# Substitutions in a minibinder against Dopa 4,5-dioxygenase

The target is Dopa 4,5-dioxygenase from Agaricomycetes.

Target sequence: MAPQTDLEDVINSEIKEWHFHIYFHQNNAEELQAALELRDAVLRLRRDGAFVAVPLFRVNTGPQGPHPVGSYEIWVPSTSFASVYSYLCQNRGNLSIFVHPLTKEERKDHEIRNAWMGPSFPLDLTEVAVTRPEVPLQYPSLSTSVISE

Starting binder sequence: SKEARKALALLYRIQNLFQDEIEKAKSLDKAFEGIEKVLKKVEKEKLSKSEKKLVKKVKKVVKKARKKAKKTGSEKVYLDLAMALDDIELDIN

Folding the sequences together gives this model.
Amino acid sequence: MAPQTDLEDVINSEIKEWHFHIYFHQNNAEELQAALELRDAVLRLRRDGAFVAVPLFRVNTGPQGPHPVGSYEIWVPSTSFASVYSYLCQNRGNLSIFVHPLTKEERKDHEIRNAWMGPSFPLDLTEVAVTRPEVPLQYPSLSTSVISE
Amino acid sequence: SKEARKALALLYRIQNLFQDEIEKAKSLDKAFEGIEKVLKKVEKEKLSKSEKKLVKKVKKVVKKARKKAKKTGSEKVYLDLAMALDDIELDIN
């Protein structure tokens, strides 16, 4: 399949939100500690204005949905992607991070449109819908100033 | 410390329970009803001094978020609540 080069289609297909999933083996105390310290560091940097990165409340202490180990999710608007990626690649230590966009094609987002920092994990894709009727923005009010919305 | 660890563990549990209530609710009012029920149940547990202090802080931020929800009708209050809970987490000793 040829890459899309129609400017209007490319602009209209722009990814608006990204999820970063930080993985840790929940029964390994050192990994759990490192994962929670990284989460704390992200929260401090957000508070200090370094970037927009909103960790969801939930810290999974075991498998959840497609995630085979402990994990937490950081929601990142496209305007902060480069800053968050740059920080995480330098500060993740030995933790694996799974990055995917949010589109209507949820399974492709996890399976094909992903990136890994560090070793990858086998995801349970049976837990992930093939498509969704709407793009599931986590905090739509954060992107209300975007004209294409 | 051990007291800080207990408070942090309770905060993580509270955050998970709040998220569950928000995801299942069909309105802001129903979400906050569920959130306050979670807090009421947690208050009835045998809590340490640090855990009781945490719950008091959480109650204050929930009350503030609920007032803003009534005033604005906006789901932005969920983000406000999440950020306030994150600040509480950062301040735990």

All structures described here, and every gain, loss or lack of change in binding, are computed estimates rather than measurements.

## Round 1: D86N and N93E

Binder Asp86, in helix 4, packs against target Leu43 and forms a salt bridge with target Arg46, while binder Asn93, at the chain's end, has no stable contact. For D86N with N93E, predicted binding is higher, and the variant becomes the incumbent, or best design so far.

Asn86 stays against Leu43, and binder Asp87 takes over the bridge to Arg46. Glu93 pairs with target Arg44, despite the like charge of target Asp40 nearby, and binder Met83 gains contact with target Val54. The added salt bridge may help, as may a neutral side chain beside Leu43, but neither substitution is isolated.

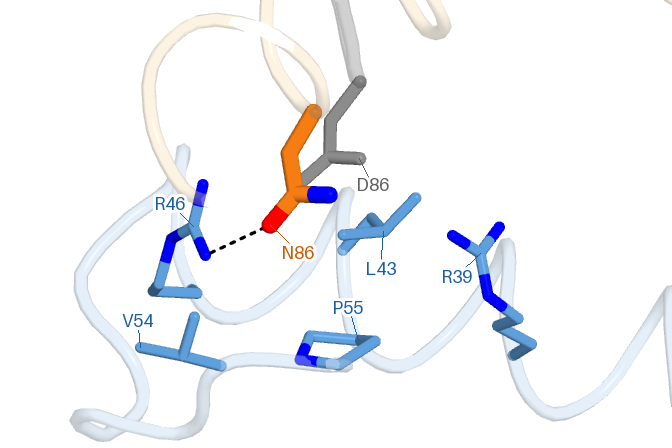
D86N near target Leu43, Arg46 and Pro55, with the old side chain gray, the new one orange and target residues blue. Only one of the repeated predictions is pictured each time, with dashes for its possible hydrogen bonds; the text goes by what most predictions agree on, which may be fewer bonds.

## Round 2: N86W

Binder Asn86 rests on target Leu43. The N86W variant, modelled with the target, appears to be a much weaker binder and is discarded. No reliable pose emerges. The large indole ring plausibly cannot fit where the compact Asp and Asn do.

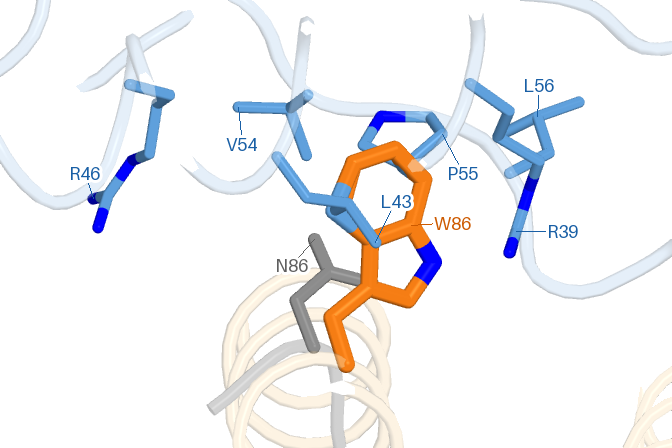
N86W among target Arg39, Leu43, Arg46 and Pro55.

## Round 3: L81V

Here L81V is examined, in helix 4, where binder Leu81 contacts target Phe57. Predicted binding is essentially unaffected, and the incumbent stands.

Val81 still reaches Phe57, suggesting that a shorter aliphatic side chain suffices. Binder Lys76 gains contact with target Gln138, and binder Asp80 packs and hydrogen-bonds with target Tyr139, without evident benefit.

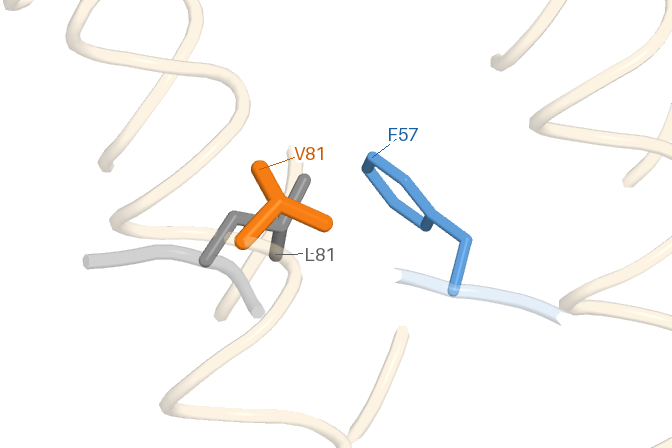
L81V beside target Phe57.

## Round 4: L90I

Binder Leu90, near the end of helix 4, lies against Leu43, Arg44 and Arg47 of a target helix. For L90I, computed binding is far lower, so Leu90 stays.

The variant has no dependable pose, leaving no contacts to explain the loss. Isoleucine branches closer to the backbone than leucine, but that difference may matter only in this particular sequence.

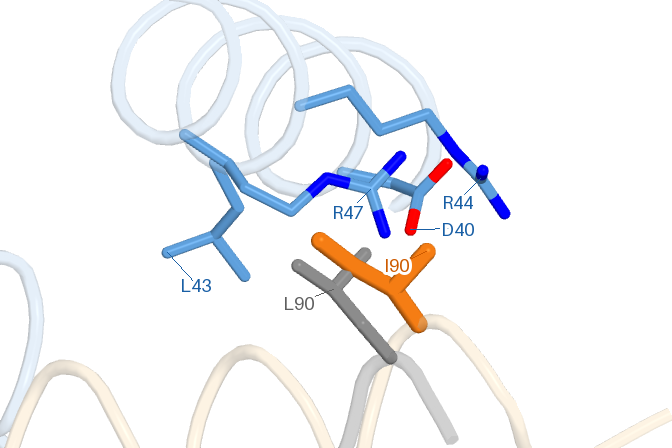
L90I facing target Leu43, Arg44 and Arg47.

## Round 5: N16D and Y78I

Binder Asn16, in helix 1, packs against target Arg58, and binder Tyr78, in helix 4, only grazes target Phe57. The variant carrying N16D and Y78I is modelled as a stronger binder and becomes the incumbent.

Asp16 keeps the packing and adds a salt bridge to Arg58, while Ile78 settles against Phe57. Binder Asn86 also gains a hydrogen bond to the backbone of target Pro55. Both substitutions suit this target loop, offering a negative charge to its arginine and a nonpolar surface to its aromatic ring, so either could contribute.

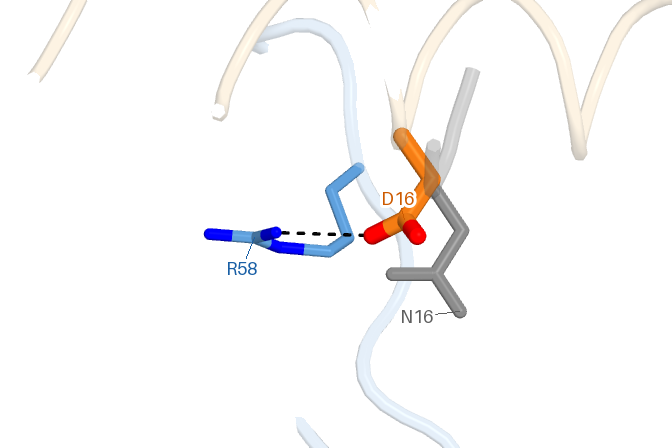
N16D beside target Arg58.

## Round 6: Y12W and L79F

Here Y12W and L79F are examined together. Binder Tyr12, in helix 1, brushes target Arg39, and binder Leu79, in helix 4, contacts target Trp75. Predicted binding is sharply diminished, and neither is kept.

The binder shifts, with Trp12 on target Val59 and Phe79 on target Val54 and Leu142. One or both of the larger rings may force it into a poorer position.

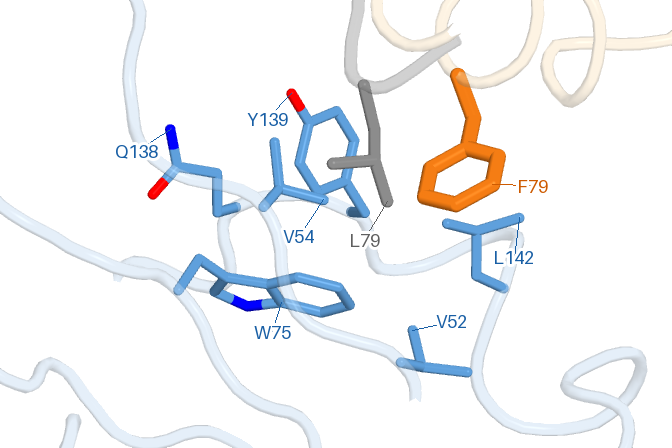
L79F among target Val54, Trp75, Tyr139 and Leu142.

## Round 7: E75A

Binder Glu75, in helix 4, lies against target Leu137. For E75A, predicted binding is higher, and this variant is the new incumbent.

Ala75 contacts target Leu142 and Ser143 instead. Glutamate had no salt-bridge partner here, so a small, uncharged side chain probably sits more easily beside the target's leucines.

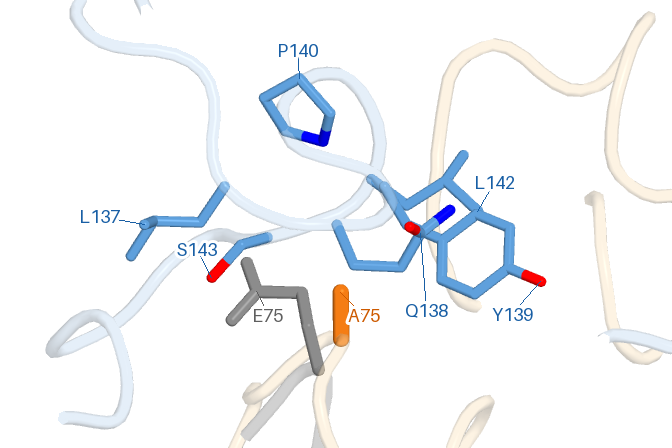
E75A near target Leu137, Leu142 and Ser143.

## Round 8: L90F

Binder Leu90 spans target Leu43, Arg44 and Arg47. In the modelled complex, the L90F variant appears to bind far more weakly, and it is set aside.

Phe90 retains only Arg47. Binder Glu93 loses its bridge to Arg44, and binder Glu89 and Leu79 lose contact with target Leu43 and Gln138, respectively. The rigid ring seems to fit poorly against the target helix, loosening the contacts around it.

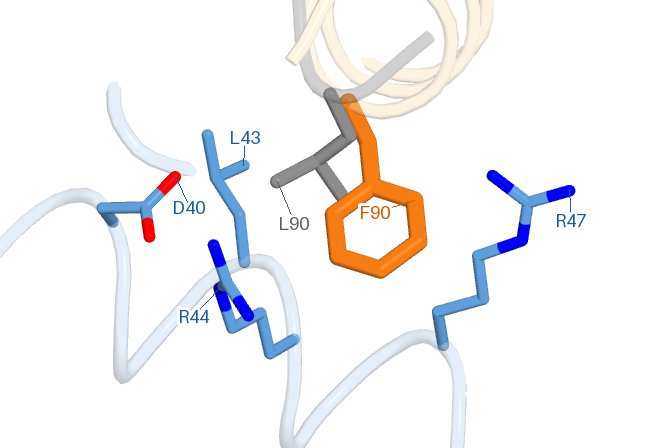
L90F facing target Leu43, Arg44 and Arg47.

## Round 9: A75I and L81F

Here A75I is examined with L81F. Binder Ala75 contacts target Leu142 and Ser143, and binder Leu81 contacts target Phe57. Computed binding is greatly reduced, so the incumbent is retained.

Ile75 only skims target Leu137 and Leu142, while Phe81 remains on Phe57. Binder Phe18 loses Phe57, and binder Asp91 loses a salt bridge to target Arg47. Added bulk at either site may disturb the packing.

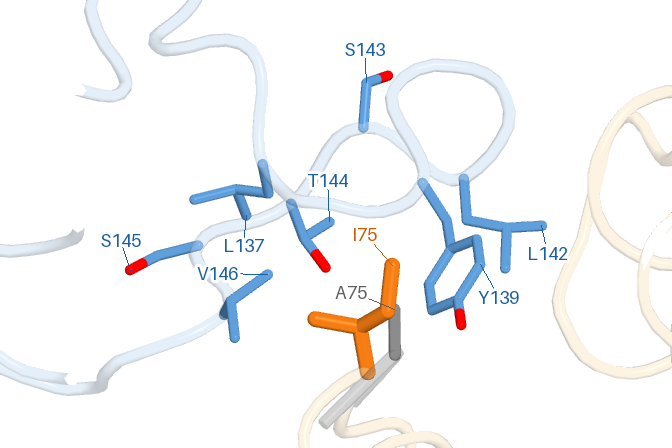
A75I near target Leu137, Leu142 and Ser143.

## Round 10: L85D and L90D

In helix 4, binder Leu85 contacts target Phe57, and binder Leu90 covers target Leu43, Arg44 and Arg47. For L85D with L90D, predicted binding is much lower, and both leucines stay.

No convincing complex forms in the model. Burying a carboxylate against a nonpolar surface is costly, and the arginines near binder position 90 apparently do not compensate for the pair of changes.

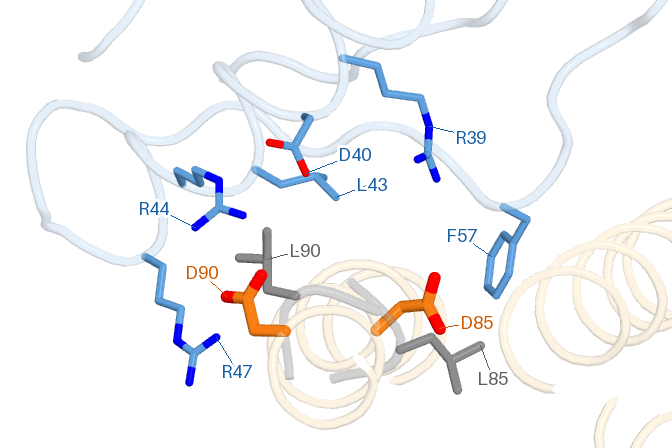
L85D and L90D laid onto the earlier design's pose, near target Leu43, Arg44, Arg47 and Phe57.

## Round 11: N86I

Binder Asn86 touches target Leu43 and hydrogen-bonds to the backbone of target Pro55. The N86I variant is predicted to be a far weaker binder and is not carried forward.

Its pose is uncertain. Isoleucine cannot form a side-chain hydrogen bond, and its branching may crowd the site. Taken with the Asp, Asn and Trp results, this suggests a preference for a compact, polar residue.

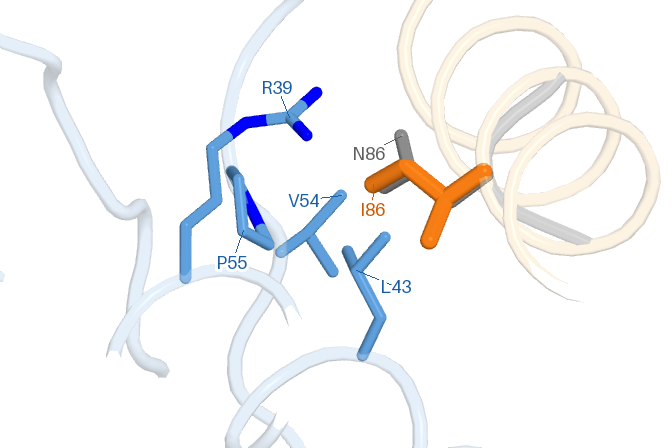
N86I laid onto the earlier design's pose, near target Leu43, Val54 and Pro55.

## Round 12: Y12G

Here Y12G is examined, where binder Tyr12 makes only marginal contact with target Arg39. Predicted binding is enhanced, and the variant replaces the incumbent.

Gly12 has no stable target contact, so the contacts do not explain the gain. Removing a bulky ring at the edge of the interface may let the rest of the binder seat better.

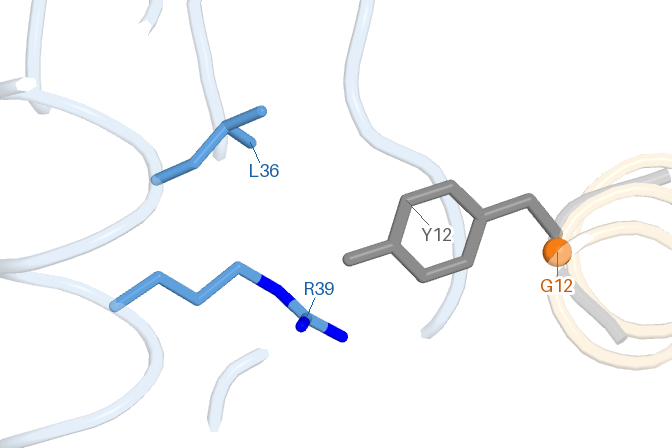
Y12G near target Leu36 and Arg39.

## Round 13: Q19M and L90I

Binder Gln19, in helix 1, contacts target Phe57 and Arg58, and binder Leu90 contacts target Leu43, Arg44 and Arg47. For Q19M with L90I, computed binding is about steady, and the incumbent remains.

Both new residues keep their predecessors' partners. The contrast with round 4 shows that the predicted effect of L90I depends on context. Either Met19 or the substitutions adopted since then could account for the tolerance.

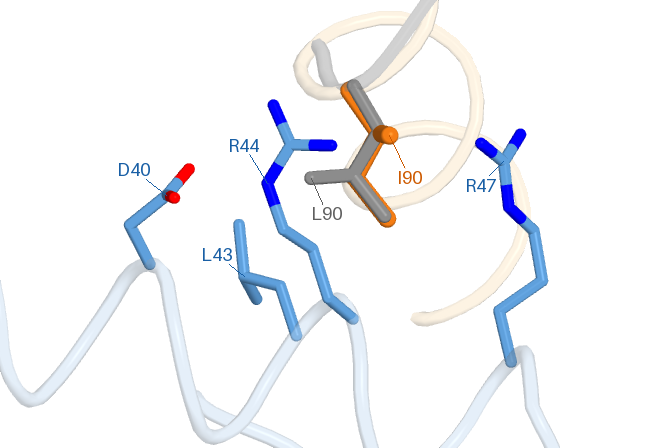
L90I against target Leu43, Arg44 and Arg47.

## Round 14: A82L and D91Y

In helix 4, binder Ala82 sits against target Phe57, and binder Asp91 forms a salt bridge with target Arg47. With A82L and D91Y, the variant is modelled as a much weaker binder and is dropped.

The binder cannot be placed reliably. Leucine may overfill the space beside Phe57, and tyrosine lacks the charge to pair with Arg47, but the two effects cannot be separated.

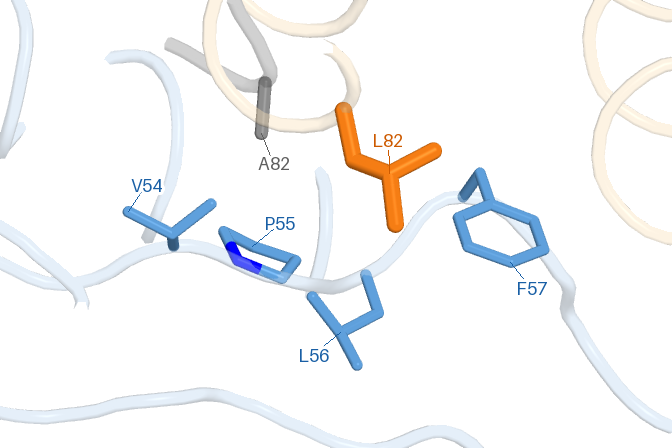
A82L near target Val54, Pro55 and Phe57.

## Round 15: A31Q

Here A31Q is examined, in helix 2, where binder Ala31 lightly touches target Leu142. Predicted binding is strongly diminished, and alanine is kept.

Gln31 finds no lasting partner and the binder moves. Binder Ile78 loses contact with target Tyr139, and binder Asp87 no longer packs against target Arg47. The longer, polar side chain may act indirectly, by altering how the binder's helices sit.

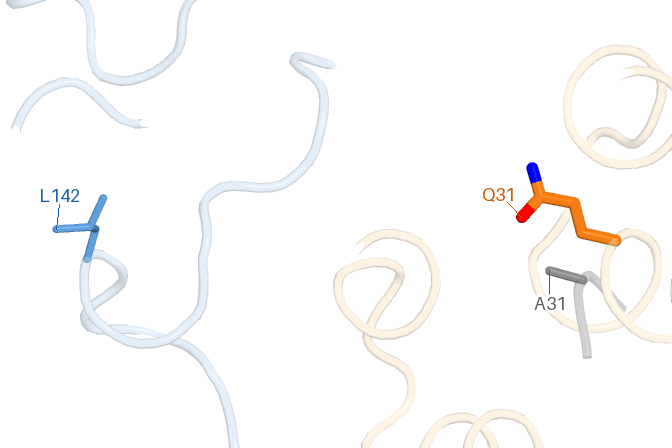
A31Q near target Leu142.

## Round 16: L79R and M83W

In helix 4, binder Leu79 contacts target Trp75 and Gln138, and binder Met83 contacts target Arg46 and Val54. For L79R with M83W, predicted binding is lower, and the incumbent holds.

Arg79 forms a salt bridge with target Glu17 and packs against Val54 and Trp75. Trp83 keeps both of methionine's partners and adds target Val52 and a backbone hydrogen bond with Arg46. Binder Asn86 gains packing and a hydrogen bond with Arg46, binder Asp87 trades packing for a salt bridge with target Arg47, and binder Glu89 leaves target Leu43. These mostly added contacts do not explain the decline, though burying a charge or a large ring may carry a cost.

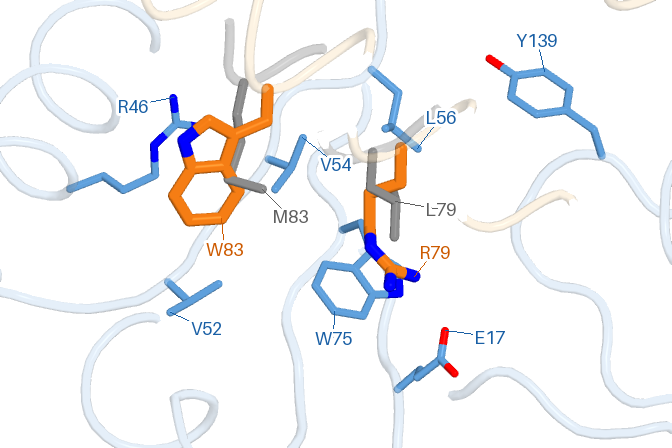
L79R and M83W among target Glu17, Arg46, Val52, Val54 and Trp75.

## Round 17: A82L and E93S

Binder Ala82 contacts target Phe57, and binder Glu93 pairs with target Arg44 close to target Asp40. The variant combining A82L and E93S appears to bind far more weakly in the model and is discarded.

Leu82 reaches target Val54, Phe57 and Tyr139, but binder Ile22 and Ile78 lose Phe57, and binder Glu89 loses target Leu43. Ser93 scarcely reaches Asp40 or Arg44. Crowding by Leu82 would fit round 14 as well, although each variant also gives up a salt bridge.

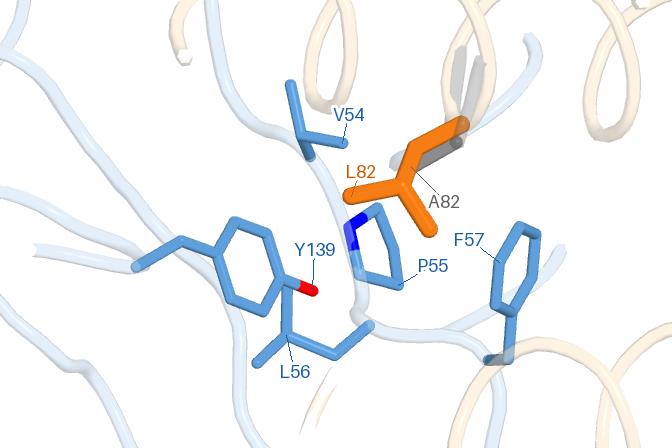
A82L among target Val54, Phe57 and Tyr139.

## Round 18: D20L and M83L

Here D20L and M83L are examined. Binder Asp20, in helix 1, forms a salt bridge with target Arg58, and binder Met83 contacts target Arg46 and Val54. Predicted binding is greatly diminished, and neither is adopted.

Leu20 has no stable contact. Leu83 packs against Arg46 and makes a backbone hydrogen bond with it, but misses Val54. The pose changes, and binder Ile22 loses target Tyr139. The missing charge, the shorter reach of leucine at position 83, or both may be responsible.

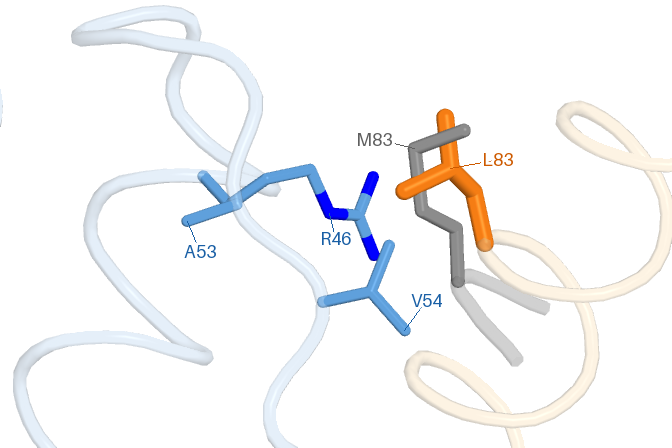
M83L near target Arg46 and Val54.

## Final design and target preferences

The best design is the round 12 variant, carrying Y12G, N16D, E75A, Y78I, D86N and N93E. It has a confidently modelled interface and is predicted to bind far better than the starting design.

Final binder sequence: SKEARKALALLGRIQDLFQDEIEKAKSLDKAFEGIEKVLKKVEKEKLSKSEKKLVKKVKKVVKKARKKAKKTGSAKVILDLAMALNDIELDIE

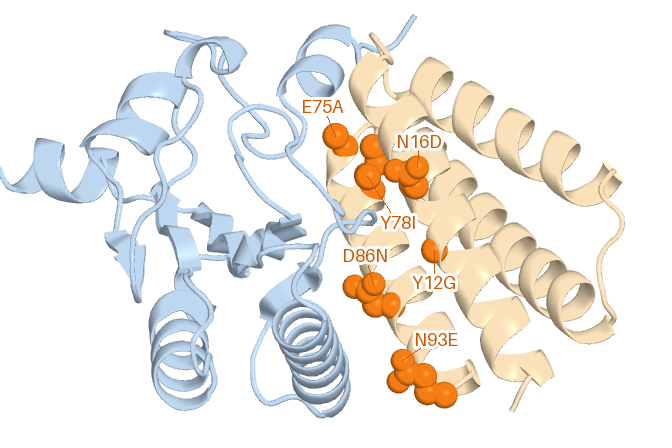
The final complex, with the target pale blue, the binder pale orange and side chains that differ from the start as orange spheres.

The predictions favor a close-fitting, largely nonpolar cradle around target Phe57, formed by binder Gln15, Phe18, Gln19 and Ile22 in helix 1 and Ile78, Leu81, Ala82 and Leu85 in helix 4. Valine is tolerated at position 81. Alongside, binder Leu79 and Met83 cover target Trp75 and Val54. Against target Leu43, the preference is for an aliphatic residue at binder position 90, most reliably leucine, and a compact, polar one at 86, where Asn also reaches the backbone of target Pro55.

The favored design meets the target's arginines with acidic side chains. Binder Asp16, Asp20 and Glu23 surround Arg58, while binder Glu89, Asp87, Asp91 and Glu93 pair with Arg39, Arg46, Arg47 and Arg44, respectively. At the margins, small residues fare best at binder positions 12, 31 and 75.

The predictions argue against Trp or Ile at binder position 86, Phe at 90 and Gln at 31. Less certainly, because the substitutions come in pairs, they disfavor enlarging Ala82, placing charges in the nonpolar contacts and removing the acids that face arginines. Overall, they favor fit and matched charge over added bulk.